Designing a minibinder for a PadR family regulator

The target is a PadR family transcriptional regulator from Streptomyces scopuliridis, possibly just one domain of it: MREFQRGAVRLHILHYAAEEEIHGAWMTEELARHGCQISPGTVYPALHRLEADGLLVSEQQVVDGRSRRGCKATEAGKQALAEDRRASKELAREVLGNDAP

The starting design is a minibinder of 93 residues: SEESLRNARRLIEEFAEGLKELPGDLEEYVEMSFKQLERQAESVEDLKYYANMVKEFIKKYEKLEKKDKAREKALFVLRRLKELIERRIRELQ

Here is the predicted structure of the unmutated complex.
Amino acid sequence: MREFQRGAVRLHILHYAAEEEIHGAWMTEELARHGCQISPGTVYPALHRLEADGLLVSEQQVVDGRSRRGCKATEAGKQALAEDRRASKELAREVLGNDAP
Amino acid sequence: SEESLRNARRLIEEFAEGLKELPGDLEEYVEMSFKQLERQAESVEDLKYYANMVKEFIKKYEKLEKKDKAREKALFVLRRLKELIERRIRELQ
């Protein structure tokens, strides 16, 4: 369970961070809104690992009077997103057959 | 419900253990952890139950023999989380 959630969380983070700057509080709420029981205990370590791998950069910011860590994808992160999307399509095709989206 | 309480226990454990490699800025983490528990609480009684669960995890981490930074971060989060829950209980009573 946790390994599958980590893969899904990684893909979601890179997806949003490649388009604009995001922060962990927003990401946690966005995932919860879509019915995913993804907690801060999963999201925040994922952000840290992606930054440590050079796929994100982050900076502490003040948003609505609160301290938040804003993140956005590096070029390596955008490349990793593309690879993850391709791998996910290939896995879905093998597991779900030719009807996989 | 038993499923709801089981879910809350799981979340509290995840909050304490999710810090192993997290750099500082624990205040945001505590805030988001509390908001998630508060969102699922259906009553003040749920919040009281969550506070007791947090106390149980605090005791668990206090008994660990290895006193490393991961343990201290977990205790920081759990103690701050307990404080926020107890404050909300007082506000609602």
């Amino acid at each position: 369970m946790r390994e599958f959630q980590r893969g899904a969380v990684r893909l979601h983070i890179l997806h949003y961070a490649a388009e604009e700057e995001i922060h962990g509080a927003w990401m946690t709420e966005e995932l919860a809104r879509h019915g995913c029981q993804i907690s801060p205990g999963t999201v925040y370590p994922a952000l840290h690992r992606l930054e440590a791998d050079g796929l994100l950069v982050s900076e502490q910011q003040v948003v609505d009077g609160r301290s938040r860590r804003g993140c956005k994808a590096t070029e390596a992160g955008k490349q990793a997103l593309a690879e993850d999307r391709r791998a996910s399509k290939e896995l879905a095709r093998e597991v779900l057959g030719n009807d996989a989206p | 419900s038993e499923e709801s309480l089981r879910n809350a226990r799981r979340l509290i454990e995840e909050f304490a253990e999710g810090l192993k490699e997290l750099p500082g800025d624990l205040e945001e983490y505590v805030e988001m952890s509390f908001k998630q528990l508060e969102r699922q609480a259906e009553s003040v009684e749920d919040l009281k139950y969550y506070a007791n669960m947090v106390k149980e995890f605090i005791k668990k981490y206090e008994k660990l023999e290895k006193k490393d930074k991961a343990r201290e971060k977990a205790l920081f989060v759990l103690r701050r989380l307990k404080e926020l829950i107890e404050r909300r209980i007082r506000e609602l009573q």

The site on the target includes the helical residues G24, A25, T28, E29, P40, G41, T42, Y44, P45, H48 and R49, a loop from Q37 to S39, and strand residues Q60 and R66 to R69. Each round mutates the running best binder and is compared with it. All structures and binding effects here are computed rather than measured, and they may be mistaken.

1. What do E31D and R39H do in the binder's helix 2? Predicted binding is reduced. E31 forms salt bridges with target R66 and R68, while binder R39 only grazes target E29 and A32. The variant has no reliable placement on the target. Aspartate keeps the charge but may be too short to reach the arginines, although either mutation could be responsible.

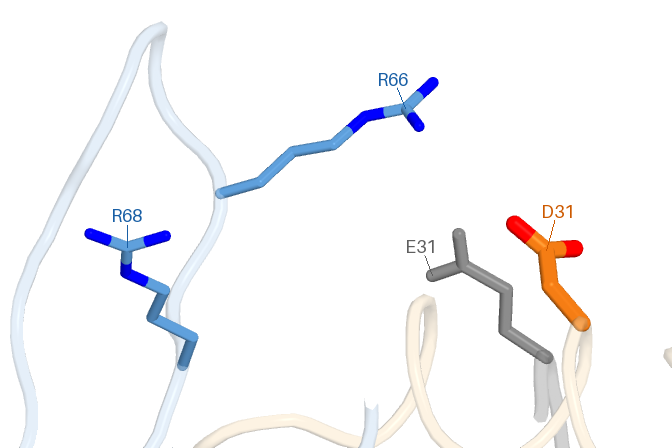
E31D beside target R66 and R68, with the old side chain gray, the new one orange and target residues blue. The close-ups each come from a single predicted structure, whose polar contacts are dashed; the text follows the consensus of the predictions, so the two can differ.

2. How about N7E in helix 1, with L64E in a loop? Predicted binding is essentially unchanged, so the starting design stays. N7 brushes target Q37, E7 finds no lasting partner, and position 64 has none before or after. Elsewhere, binder E14 gains a hydrogen bond to target T42 and binder D25 meets target R69, without evident benefit.

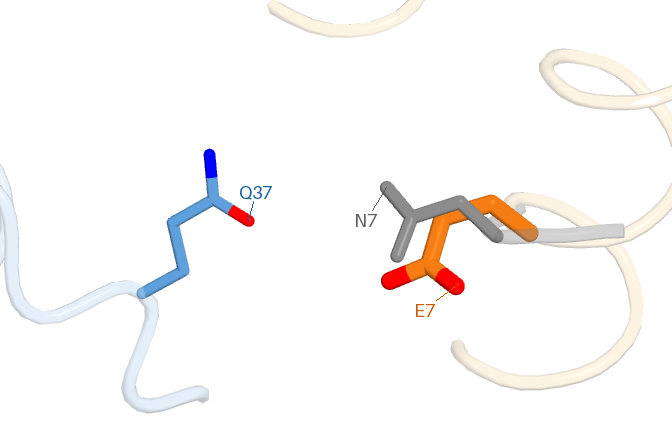
N7E near target Q37.

3. Does Y29F, in helix 2, make a difference? The design is less likely to bind, by the model. Y29 lies against target P40, G41 and Y44, whereas the phenylalanine variant cannot be placed with confidence. Only a hydroxyl is removed, which suggests that this group matters, though the tyrosine's packing contacts do not show why.

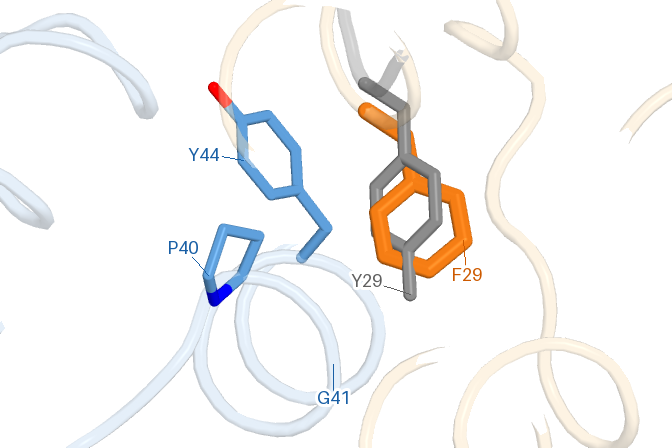
Y29F with target P40, G41 and Y44.

4. What follows from E14Y in helix 1 and E28D in helix 2? The modelled interaction gets weaker. E14 hydrogen-bonds to target S39. E28 hydrogen-bonds to target Y44 and the backbone of target A25 and R69, and rests against target Y44 and R68. The variant's position is uncertain. A shorter acid may fall short of those partners, or the bulky tyrosine may fit poorly.

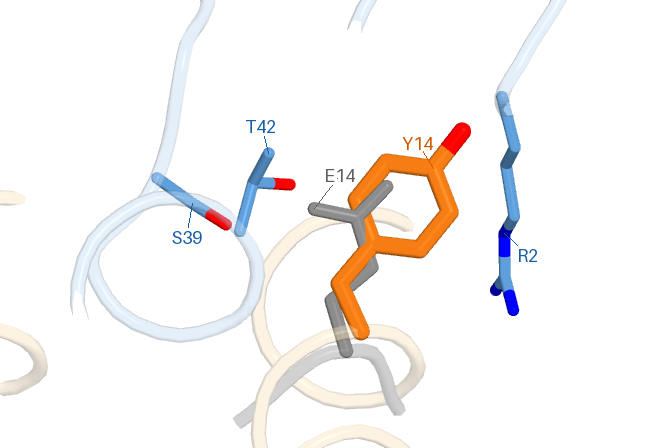
E14Y, laid onto the earlier design's pose, with target R2, S39 and T42.

5. What does S33T do in helix 2? Predicted binding is greatly improved, and this becomes the running best. Serine and threonine both just brush target P40. Around them, binder Q36 shifts its packing from target S39 to P40, and binder L22 gains contact with target H48. The added methyl may settle the helix against the site, but the contacts hardly explain so large a gain.

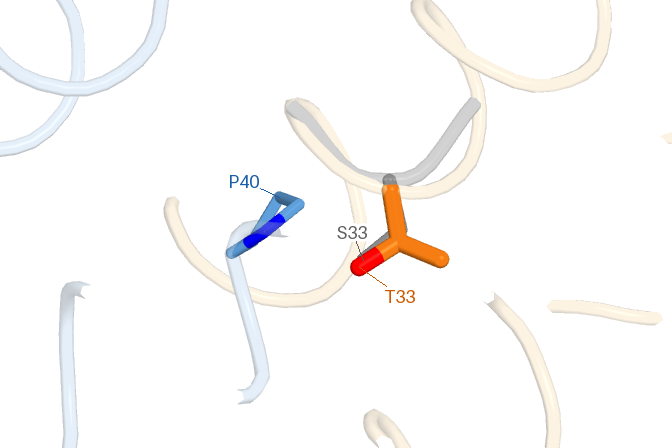
S33T next to target P40.

6. How does the design respond to D25S in the loop after helix 1, plus E31R? It is far less likely to bind, by the model. D25 lightly touches target Q60, S67 and R69, and E31 pairs with target R66 and R68. No dependable pose remains. The mutations remove negative charge and add positive charge beside these arginines, so repulsion is a plausible cause.

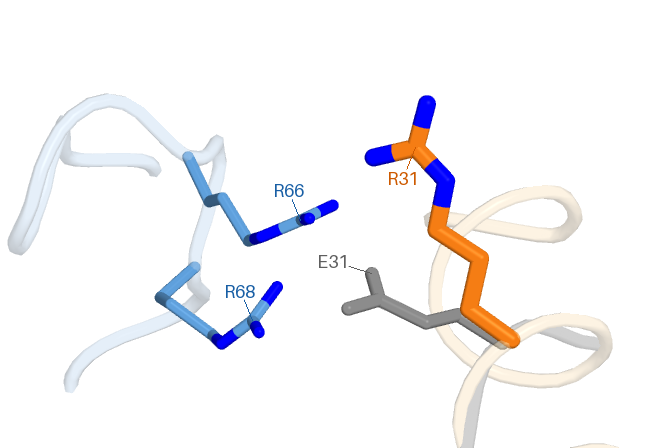
E31R, laid onto the earlier design's pose, with target R66 and R68.

7. What about L11R and E14L, both in helix 1? The pair is predicted to destabilize the complex severely. L11 rests on target S39 and E14 hydrogen-bonds to it, but the variant has no convincing placement. Leucine cannot make that hydrogen bond, and arginine puts a charge where a nonpolar side chain sat. Either could account for the loss.

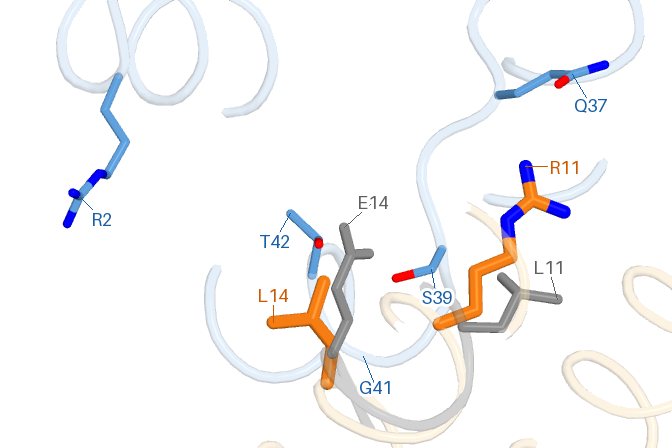
E14L and L11R with target R2, Q37, S39, G41 and T42.

8. What happens when E14Y is paired with E28S? The modelled interaction gets much weaker, and the binder's position becomes unclear. Serine is probably too small to replace E28's hydrogen bonds to target Y44, A25 and R69, and E14's bond to target S39 is also at stake. Because this variant shares E14Y with round 4, neither isolates position 28.

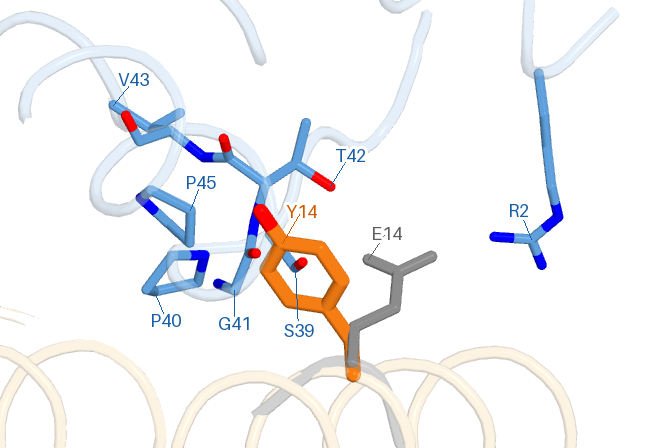
E14Y, laid onto the earlier design's pose, with target R2, S39, P40, G41, T42, V43 and P45.

9. Where do M32A and R39Q, in helix 2, take the design? They are predicted to stabilize the complex, and both join S33T in the running best. M32 touches target A25, P40 and Y44, and alanine keeps the latter two. Glutamine gives up binder R39's salt bridge with target E29, but binder K35 takes over that partner. A smaller residue at 32 may let the helix sit closer, though the credit cannot be divided.

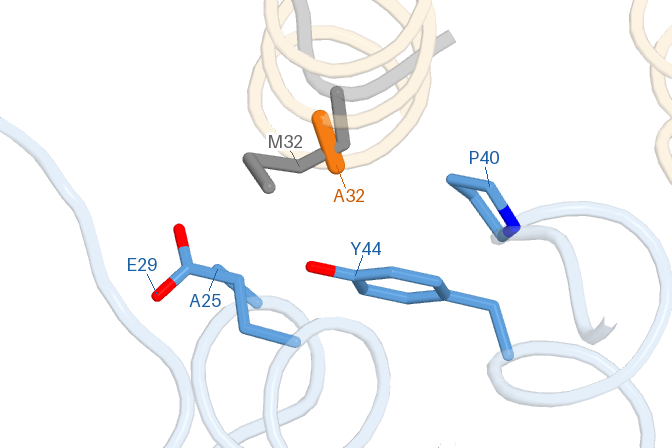
M32A with target A25, E29, P40 and Y44.

10. What is the effect of F15M in helix 1 and P23D in the following loop? Predicted binding is reduced. Methionine, like phenylalanine, only skims target G41. P23 sits against target H48, which aspartate scarcely reaches, and a new contact between binder D25 and target R69 does not compensate. Proline may supply both a packing surface and loop stiffness, but F15M could also contribute.

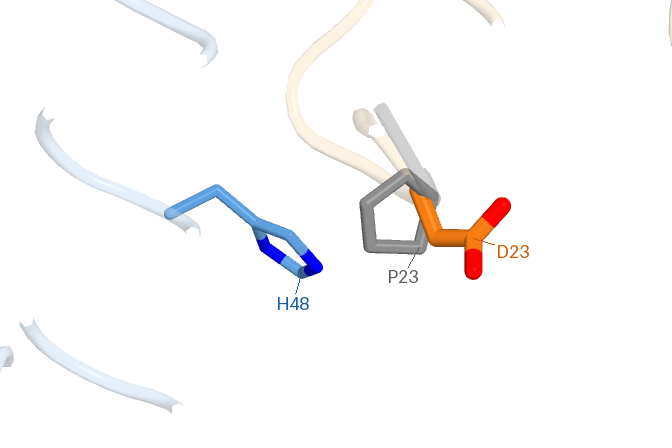
P23D beside target H48.

11. Does Q36R, in helix 2, change the picture? Predicted binding stays about level, and the mutation is not kept. Q36 hydrogen-bonds to the backbone of target I38. Arginine preserves this bond and also reaches the backbone of target T28, while binder R10 loses its bond to the backbone of target Q37. Gain and loss may cancel.

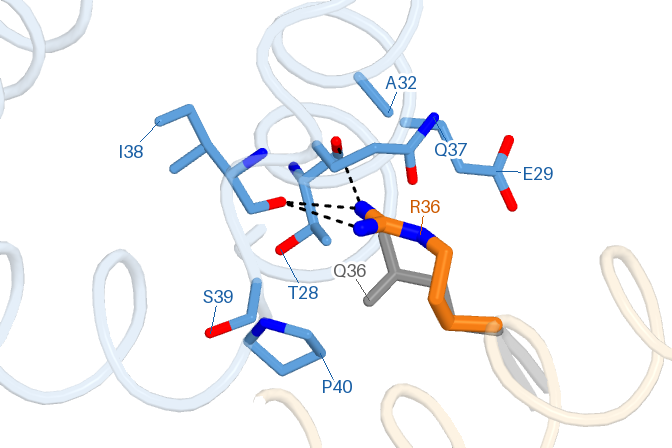
Q36R with target T28, E29, A32, Q37, I38, S39 and P40.

12. What comes of L11I in helix 1? The modelled interaction gets stronger, and I11 enters the running best. Both side chains lie against target S39. Binder D25 gains packing with target R69, while binder E21 and L22 lose contact with target H48. Isoleucine branches closer to the backbone and may adjust how the binder sits, though the contacts give no clear reason for the gain.

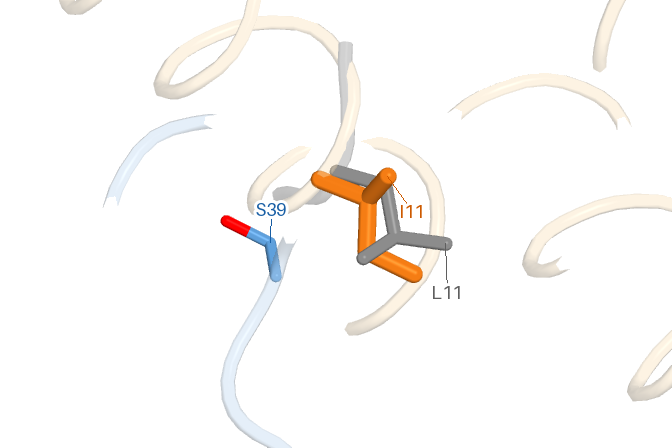
L11I beside target S39.

13. And R10K, in the same helix? Predicted binding is about the same, so R10 stays. Arginine hydrogen-bonds to the backbone of target Q37, whereas lysine merely grazes target Q5 and Q37. Binder E21 and L22 regain target H48 and binder E14 meets target G41, but binder D25 loses its packing and salt bridge with target R69. These arrangements appear roughly interchangeable.

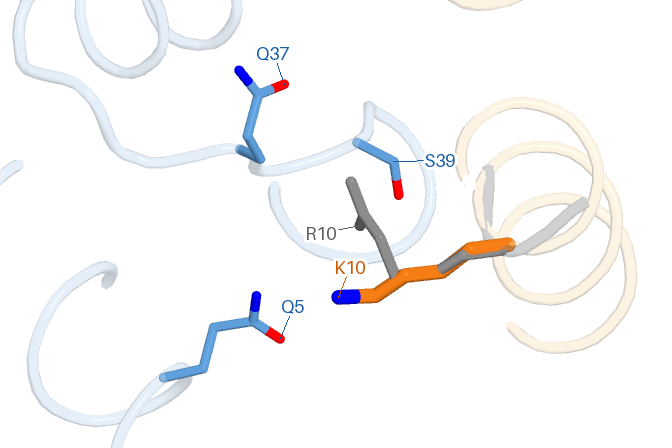
R10K with target Q5, Q37 and S39.

14. How do E21D and L22E fare where helix 1 meets the loop? Predicted binding is sharply reduced. Aspartate keeps E21's contact with target P45 but loses its salt bridge to target R49. L22 covers target Y44 and P45, while glutamate lies against target H48 instead. Binder P23 shifts from target H48 to P45, and binder D25 lets go of target R69. A shorter acid and the loss of nonpolar cover together seem to unseat the loop.

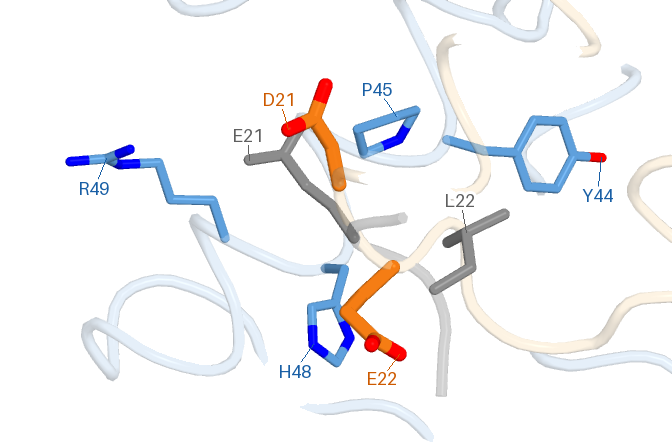
E21D and L22E with target Y44, P45, H48 and R49.

15. What do E14R and E28Y bring? The design is much less likely to bind, by the model, and has no trustworthy pose. E14's hydrogen bond to target S39 and E28's bonds to target Y44 and the R69 backbone are again in play. Every variant replacing either glutamate has fared worse, perhaps because their length and charge suit these partners, but neither has been changed alone.

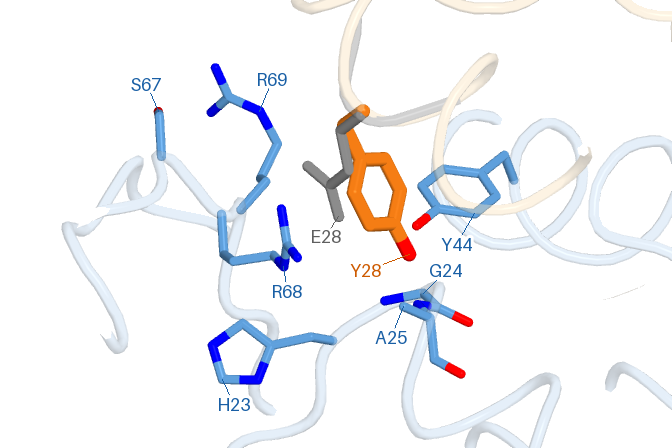
E28Y, laid onto the earlier design's pose, with target H23, G24, A25, Y44, S67, R68 and R69.

16. What results from E17Y and G18R in helix 1? They are predicted to destabilize the complex strongly. Position 17 has no stable target contact with either residue. G18 lightly touches target G41 and P45, while arginine presses on target G41 and brings its positive charge near target R6. Crowding and repulsion are likely causes, though E17Y may play a part.

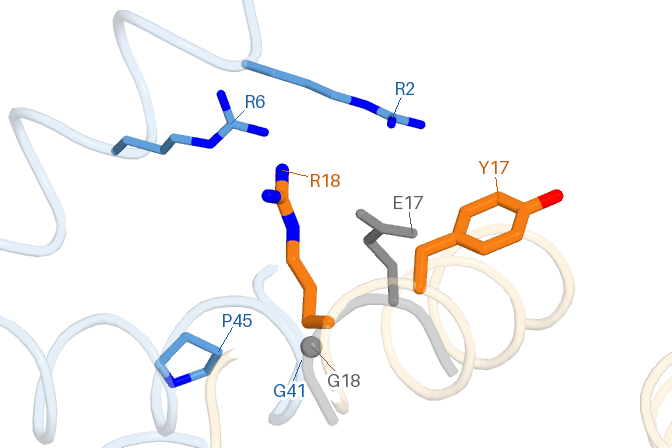
G18R and E17Y with target R2, R6, G41 and P45.

The best design overall comes from round 12 and carries L11I, M32A, S33T and R39Q. Its predicted binding is greatly improved over the start, and its interface is modelled with confidence. Its sequence is: SEESLRNARRIIEEFAEGLKELPGDLEEYVEATFKQLEQQAESVEDLKYYANMVKEFIKKYEKLEKKDKAREKALFVLRRLKELIERRIRELQ

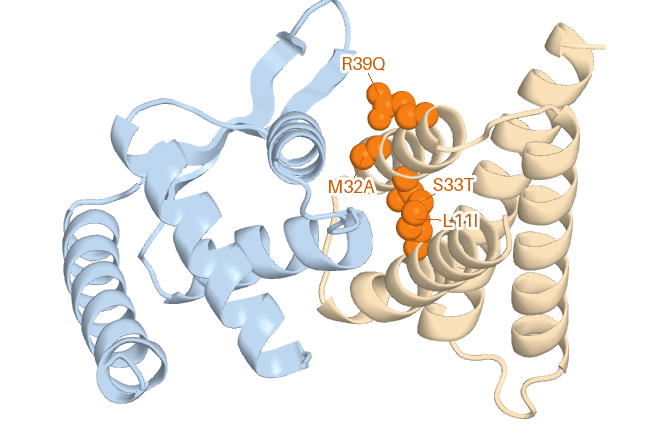
The whole final complex, with the target pale blue, the binder pale orange and side chains that differ from the start as orange spheres.

What does this target want from a binder? The predictions favor close packing over target P40, G41, Y44 and P45, supplied by the binder's Y29, with its hydroxyl intact, a nonpolar L22 and a small A32. They also favor threonine at binder position 33, isoleucine at 11 against target S39, and proline at 23 against target H48.

Around this patch, the favored design has acids facing the target's arginines: binder E21 at R49, D25 at R69 and E31 at R66. Binder K35 pairs with target E29, while binder E14 and E28 hydrogen-bond to target S39 and Y44, respectively. Binder position 10 accepts arginine or lysine, and 36 accepts glutamine or arginine.

The predictions argue against shortening or replacing the interface glutamates, charging binder positions 11 and 22, and putting arginine at 18 or 31, near the target's own positive charges. These warnings come from paired mutations, so they are less certain than the single-mutation lessons at positions 11, 29 and 33.